# Variants of a minibinder against a DUF1805 domain-containing protein

The target was a DUF1805 domain-containing protein, possibly a single domain of it. Its binding site comprised a largely hydrophobic group of strands, their neighbouring loops and one side of a helix.

Target sequence: MAQVEVEINGKKEQGFEIPLPTAPLVGVYSSNGFVMCGYLNLSAAEKLGVSAAMVKGVKTVDDLLKASIQGMTKKAEEKGVKIGMTGKEALSLLS

Starting binder, 64 residues: SEAEEDRNAADAAKAMITIFGKFLGPMSKKQLYKGVKDLFSGVKDKKERRALKRQLRKVLAGMN

The predicted pose of the binder on its target:
């Protein structure tokens, strides 16, 4: 498993880049939620009650941090996550 | 290769199980299977989705 360490708000957070046949599975999780690529089923995440947000068109954790949030669960929205902010900004709010 | 694809699918299952444990607290193997499987329902390719489910079952069977 390709684990990638990233720094958000002075904290080290864990990311992953897992090569799957169609596209890599890319995500970063922090203390209170996570951001993931378009493989994430947001409807399922909402039903599970997690703080999650999704970006599209990413192949690496670095891509994810720079990408624009395209959707989020209600719990992530309650923490301030908004459509159009960067993945890094969203992860800051979920730290 | 098929072995590499299986390893990668297992890693994907492990990553999601880790996320579930971190954010949803203790869950039974049955609850983990259903929750992670539902998250992967967004994977469009049937072969890829089937491989992810197969590896998810294997990973959970190896857990205590």
């Amino acid at each position: 498993m390709a684990q990638v360490e990233v720094e958000i708000n002075g904290k080290k957070e864990q990311g992953f880049e897992i090569p799957l046949p169609t596209a890599p599975l890319v995500g970063v999780y922090s203390s209170n939620g996570f951001v993931m690529c378009g493989y994430l089923n947001l409807s399922a995440a909402e039903k599970l009650g997690v703080s999650a947000a999704m970006v599209k068109g990413v192949k690496t954790v670095d891509d994810l941090l720079k990408a624009s949030i395209q959707g989020m669960t209600k719990k992530a929205e309650e923490k301030g996550v908004k459509i159009g902010m960067t993945g890094k900004e969203a992860l800051s709010l979920l730290s | 290769s098929e072995a590499e694809e299986d390893r990668n699918a297992a890693d994907a299952a492990k990553a999601m199980i880790t996320i579930f444990g971190k954010f949803l607290g203790p869950m039974s193997k049955k609850q983990l299977y259903k929750g992670v499987k539902d998250l992967f329902s967004g994977v469009k390719d049937k072969k890829e989705r089937r491989a992810l489910k197969r590896q998810l079952r294997k990973v959970l069977a190896g857990m205590n």

Binder helix 1 lay across target Phe16, Ile18, Tyr29 and Phe34. Helix 2 met target Ala44, Ala45 and Leu48, while the following loop and helix 3 reached the target loops around Pro21 and Tyr39.

All structures were computer-generated, and effects on binding were predicted from them, not measured. Each variant was built on the incumbent, the best design so far, and its edits were kept only where stated.

## N8L

Relative to the incumbent, N8L was predicted to weaken the interaction. Binder Asn8, in helix 1, had hydrogen-bonded to the backbone of target Pro19. Leucine touched target Ile18 and Pro19 but could not form that bond, and the nonpolar contact apparently did not compensate.

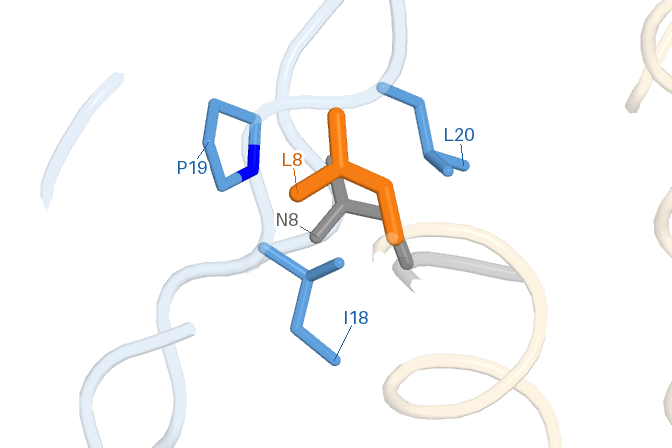
N8L beside target Ile18, Pro19 and Leu20, with the old side chain gray, the new one orange and target residues blue. Throughout, dashed lines are the polar contacts of just the one model drawn; the text follows the consensus of the predictions, so the two can differ.

## I19K and L39V

The I19K/L39V variant was expected to bind far less tightly than the incumbent, and could not be placed reliably on the target. Binder Ile19 had rested against target Phe16, Tyr29 and Phe34, and binder Leu39 against the target helix. A charge among aromatic rings and a shorter helix contact could both be costly, but their effects were not separated.

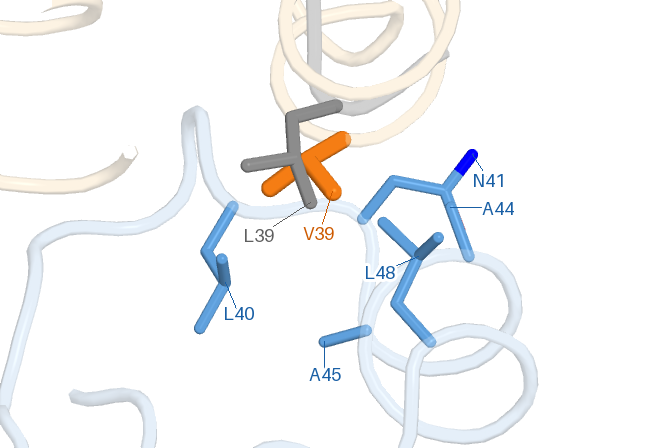
L39V beside target Leu40, Asn41, Ala44, Ala45 and Leu48.

## I19W

For I19W, the predicted outcome was a looser binder than the incumbent. Tryptophan retained isoleucine's three aromatic partners and also reached target Gly27 and Val28, while binder Lys22 lost target Ser31. The bulky ring may have fitted the strand surface less well despite its wider reach.

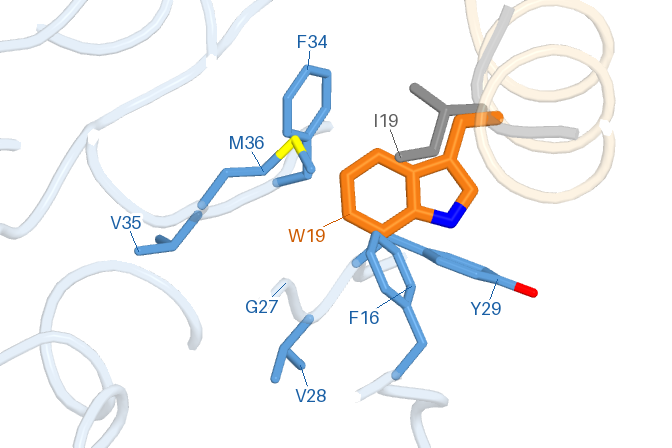
I19W among target Phe16, Gly27, Val28, Tyr29 and Phe34.

## E48A

Compared with the incumbent, E48A weakened the modelled interaction. Binder Glu48, in helix 3, had hydrogen-bonded to target Thr22 and Tyr39. Alanine preserved only the contact with target Pro21, suggesting that the carboxylate's bonds mattered.

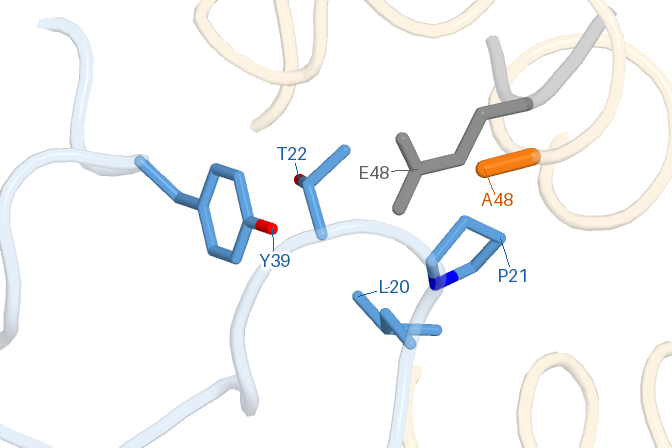
E48A facing target Pro21, Thr22 and Tyr39.

## E48K

The E48K variant was expected to bind less tightly than the incumbent. Lysine likewise touched target Pro21 and lost both hydrogen bonds. A long polar side chain was evidently insufficient, consistent with a need to accept bonds from the target's hydroxyl groups.

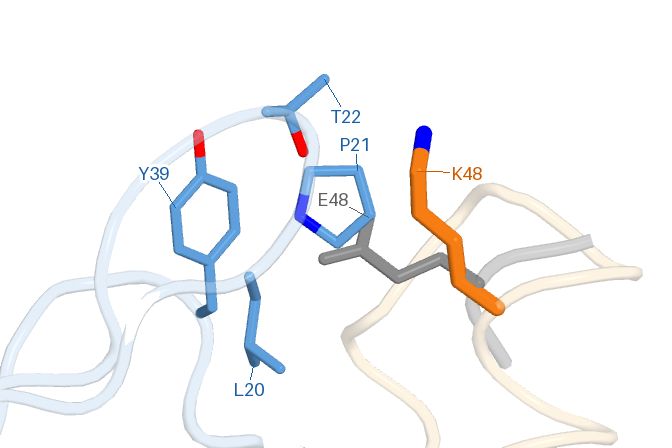
E48K facing target Pro21, Thr22 and Tyr39.

## D11Y

For D11Y, predicted binding was on par with the incumbent. Like aspartate, tyrosine at this helix 1 position lay against target Met1 and Ile18, but it gave up the hydrogen bond to the Met1 backbone. The ring's larger surface may have offset that loss.

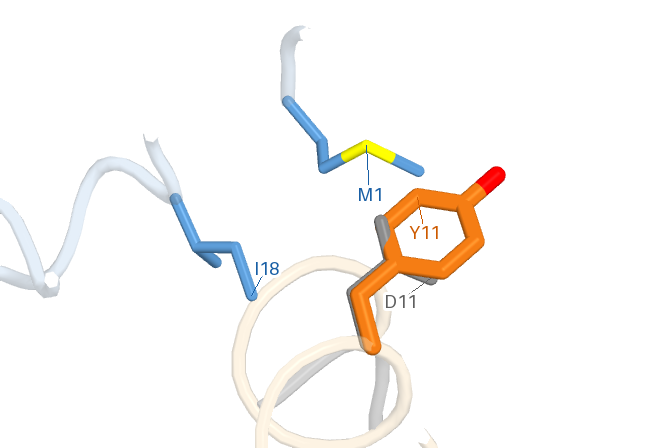
D11Y beside target Met1 and Ile18.

## D38L

Relative to the incumbent, D38L left the computed interaction about as strong. Binder Asp38, in helix 2, had only grazed target Asn41 and Ala44. Leucine settled against Ala44, a contact perhaps too small to matter.

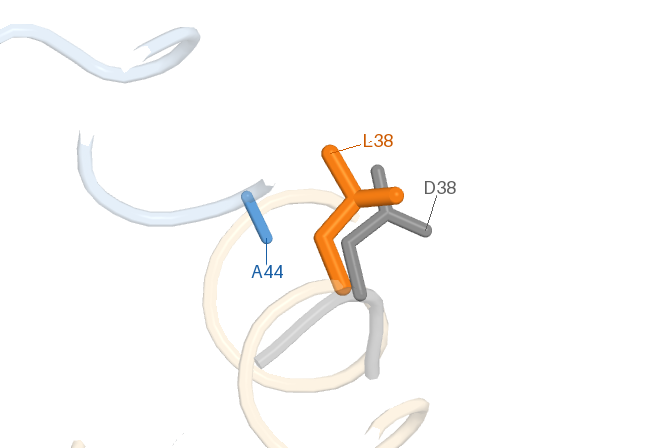
D38L next to target Ala44.

## F20Y

The F20Y variant was expected to bind about as well as the incumbent. Either ring reached from helix 1 to target Leu48, and the added hydroxyl found no bonding partner on the target. Binder Lys22 and Phe23 lost contact with target Ser31 at no apparent net cost.

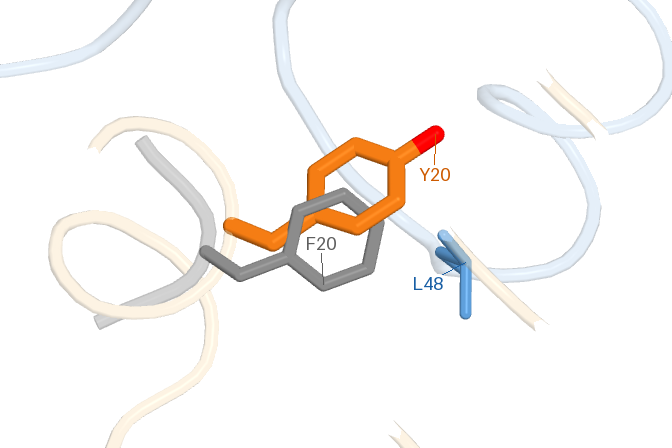
F20Y next to target Leu48.

## A15V

For A15V, the predicted outcome was a tighter binder than the incumbent. Binder Ala15, in helix 1, had touched only target Phe16, whereas valine also reached Met1 and Ile18. Its two extra methyl groups probably filled spare room over this hydrophobic patch. The edit was carried forward.

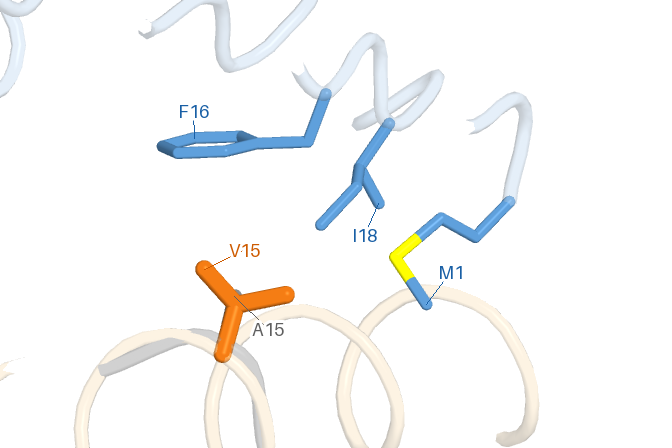
A15V against target Met1, Phe16 and Ile18.

## F23D and L24W

Together, F23D and L24W were predicted to weaken the interaction relative to the incumbent. Binder Phe23 had covered target Tyr29 through Phe34, where aspartate made no lasting contact. At binder position 24, tryptophan kept target Val50 but lost Leu48. Removing the phenyl ring was a plausible cause, although neither edit was tested alone.

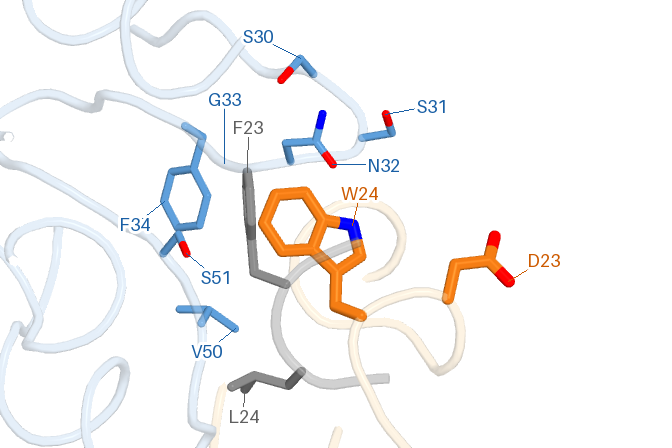
F23D and L24W near target Asn32, Phe34 and Val50, with the old binder superimposed on the new pose.

## E5F and D38W

The E5F/D38W variant was expected to bind about as tightly as the incumbent. Binder Phe5 met target Leu20 and Pro21, while binder Trp38 exchanged a backbone hydrogen bond to target Asn41 for contacts with Ala44, Lys47 and Leu48. Elsewhere, binder Val15 lost target Met1 and binder Leu24 lost target Leu48, so gains and losses may have cancelled.

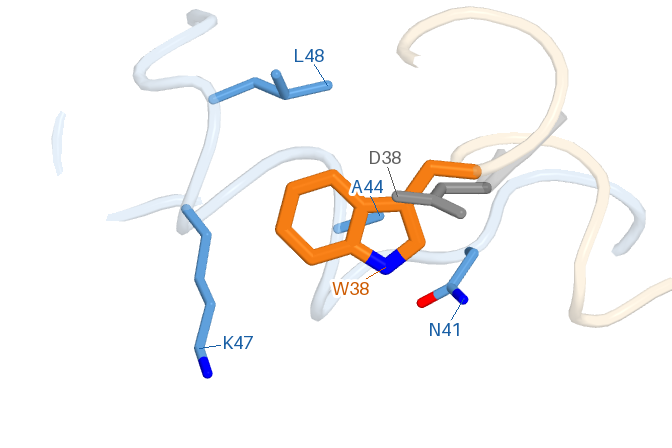
D38W beside target Asn41, Ala44, Lys47 and Leu48.

## L52R

For L52R, the prediction was tighter binding than the incumbent's. This helix 3 position switched partners from target Leu20 to Tyr39, whose ring can accommodate arginine's long, flat-ended side chain. Binder Ser41 and Gly42 also gained backbone-to-backbone hydrogen bonds with that tyrosine. A better-seated loop may therefore have outweighed contacts lost at target Ser30, Ser31 and Ala44. L52R joined A15V in the incumbent.

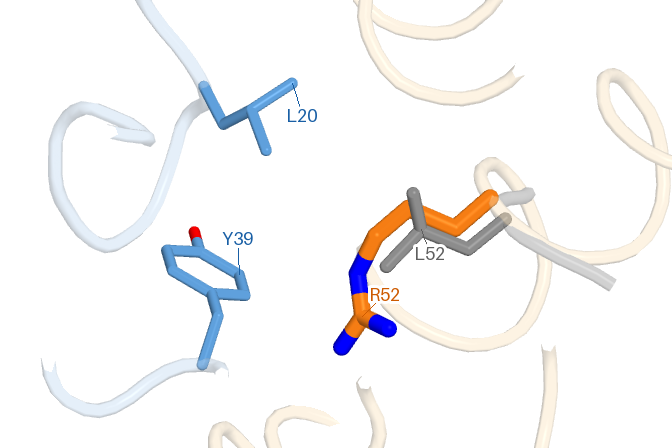
L52R near target Leu20 and Tyr39.

## I19A

Relative to the incumbent, I19A made the predicted interaction much weaker. Alanine lost target Phe16 and Phe34 and scarcely reached Tyr29, probably leaving a hollow in the hydrophobic interface. A new hydrogen bond from binder Lys22 to the backbone of target Ser30 did not make up the difference.

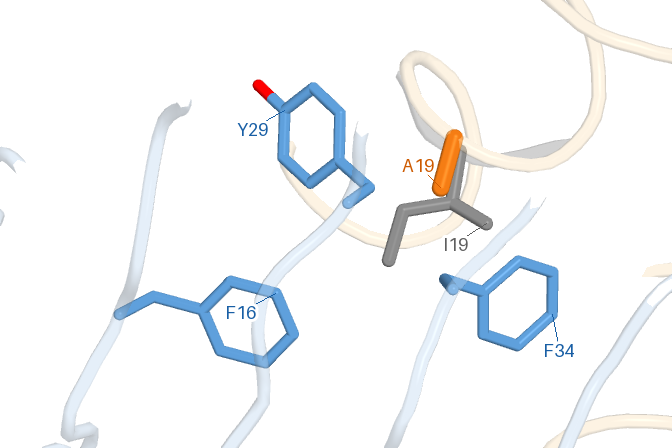
I19A facing target Phe16, Tyr29 and Phe34.

## M16V

The M16V variant was expected to bind far less tightly than the incumbent. Binder Met16 had extended from helix 1 to target Leu25, whereas valine held no consistent contact. Binder Ala12 also lost target Ile18 and Leu20. The short, branched side chain presumably lacked methionine's reach and flexibility.

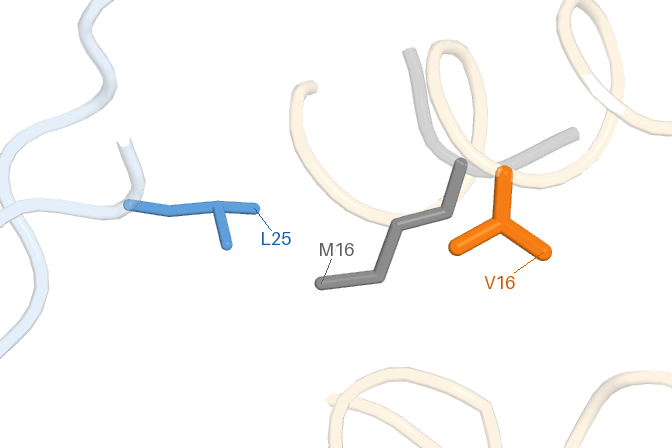
M16V near target Leu25.

## V15I and I19W

For V15I with I19W, the predicted outcome was a looser binder than the incumbent. Binder Ile15 added target Met1 and binder Trp19 kept the aromatic partners, but binder Asp11 lost target Ile18 and its bond to the Met1 backbone. Extra bulk may have displaced helix 1. The result agreed with I19W alone and left the effect of V15I unresolved.

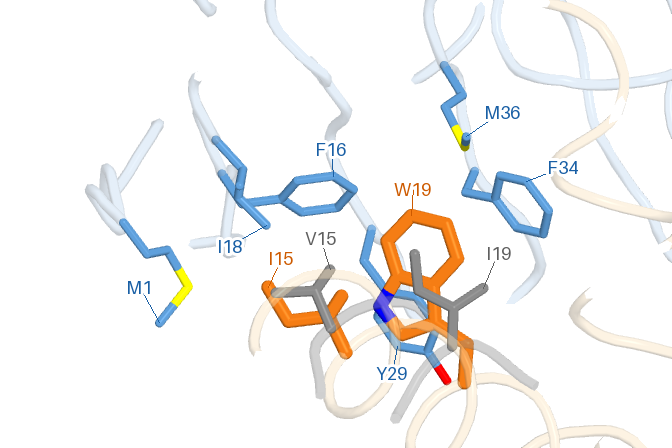
V15I and I19W among target Met1, Phe16, Ile18, Tyr29 and Phe34.

## L39Q and V43I

Compared with the incumbent, L39Q with V43I weakened the modelled interaction. Glutamine bonded to the backbone of target Asn41 but surrendered leucine's contacts with target Leu40, Ala45 and Leu48. In the binder loop, Ile43 kept target Tyr39 but lost Thr22, and the backbone bonds from binder Ser41 and Gly42 disappeared. Either edit could have unsettled this region.

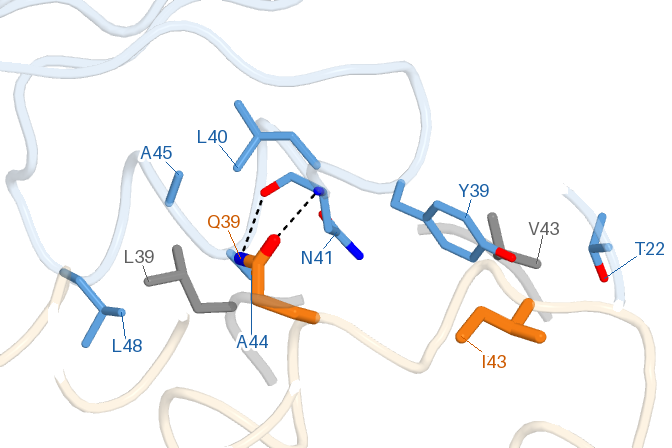
L39Q and V43I near target Thr22, Tyr39, Leu40, Asn41, Ala45 and Leu48.

## E5L and F20L

The E5L/F20L variant was expected to bind more tightly than the incumbent. Binder Leu5 rested on target Pro21, a nonpolar ring that glutamate had only brushed, while binder Leu20 largely withdrew from target Leu48. Binder Asp38 gained a backbone hydrogen bond to target Asn41, and binder Ser41 traded a bond to that asparagine for one to the backbone of target Tyr39. These mixed changes did not show which edit helped. Both were carried forward.

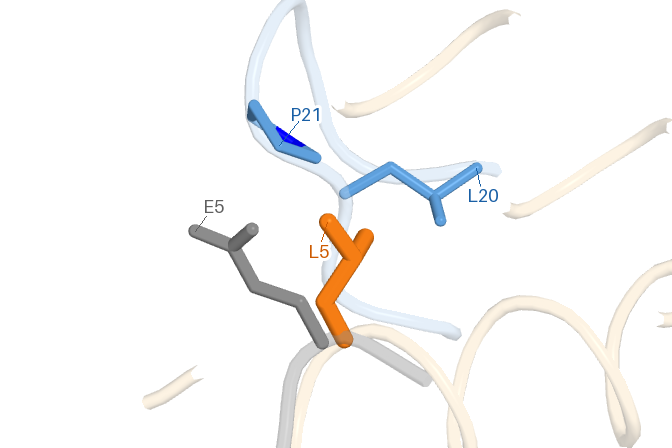
E5L beside target Leu20 and Pro21.

## A9I

For A9I, the prediction was looser binding than the incumbent's. Alanine had hardly reached target Leu20, whereas isoleucine engaged both Leu20 and Pro21. Although other nonpolar contacts also appeared, binder Asp11 lost target Ile18 and its bond to Met1, and binder Val15 lost that methionine. The larger residue may have shifted helix 1.

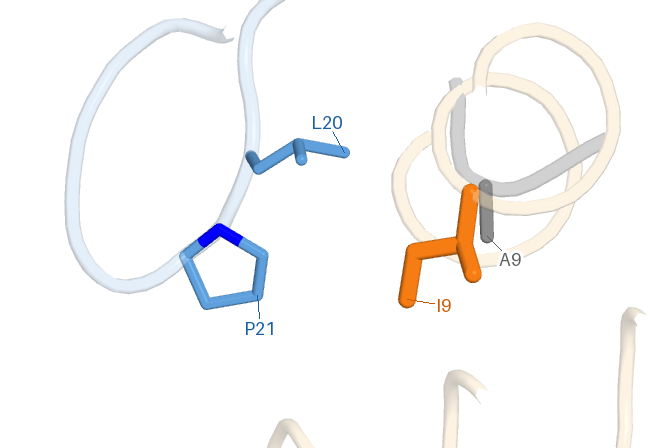
A9I beside target Leu20 and Pro21.

## K22Q and F23W

Relative to the incumbent, K22Q with F23W was predicted to weaken the interaction. Binder Gln22 kept target Tyr29 and bonded to the Ser30 backbone. Binder Trp23 left target Tyr29 and Phe34 for Val50, Ser51 and a bond to the Gly49 backbone. Lost aromatic packing may have outweighed the new bonds, though the edits were not separated.

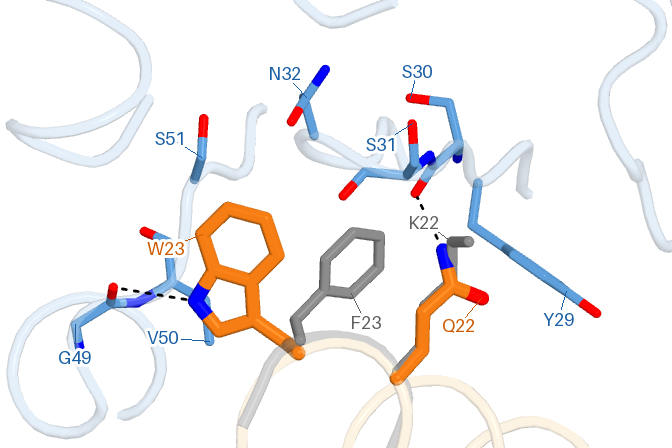
K22Q and F23W near target Tyr29, Ser30, Gly49, Val50 and Ser51.

## Final design and preferences of the target

The best design carried E5L, A15V, F20L and L52R. It was predicted to bind far better than the start, with a confidently modelled interface.

Final sequence: SEAELDRNAADAAKVMITILGKFLGPMSKKQLYKGVKDLFSGVKDKKERRARKRQLRKVLAGMN

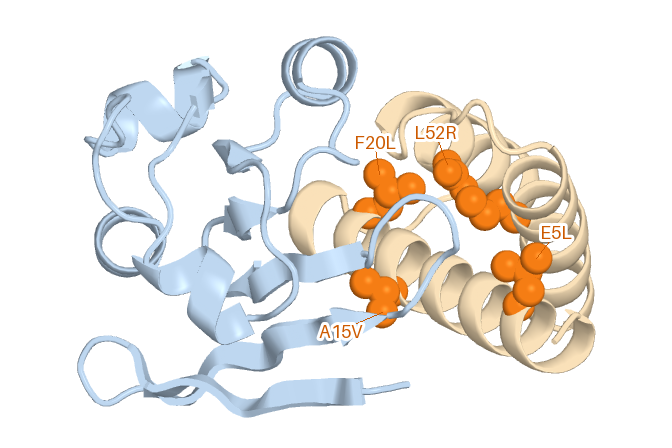
The final complex, with the target pale blue, the binder pale orange and side chains differing from the start as orange spheres.

The predictions favored closely sized hydrophobic side chains along binder helix 1: valine at 15, a long, flexible methionine at 16 and isoleucine at 19. Shortening position 16 or 19 was especially costly, but tryptophan at 19 and isoleucine at 9 were also disfavored despite adding contacts. Paired edits gave less direct support for binder Phe23, Leu24, Leu39 and Val43, and for leucines at 5 and 20.

Around this core, the predictions favored hydrogen bonds from binder Asn8 to the backbone of target Pro19 and from binder Glu48 to target Thr22 and Tyr39. Arginine was preferred to leucine at binder position 52, perhaps indirectly, since its contact with target Tyr39 did not persist in the final model. Binder positions 11 and 38 tolerated the replacements tried. Overall, the predictions favored filling the hydrophobic surface without crowding it, keeping charges off its aromatic cluster and preserving the polar anchors at binder positions 8 and 48.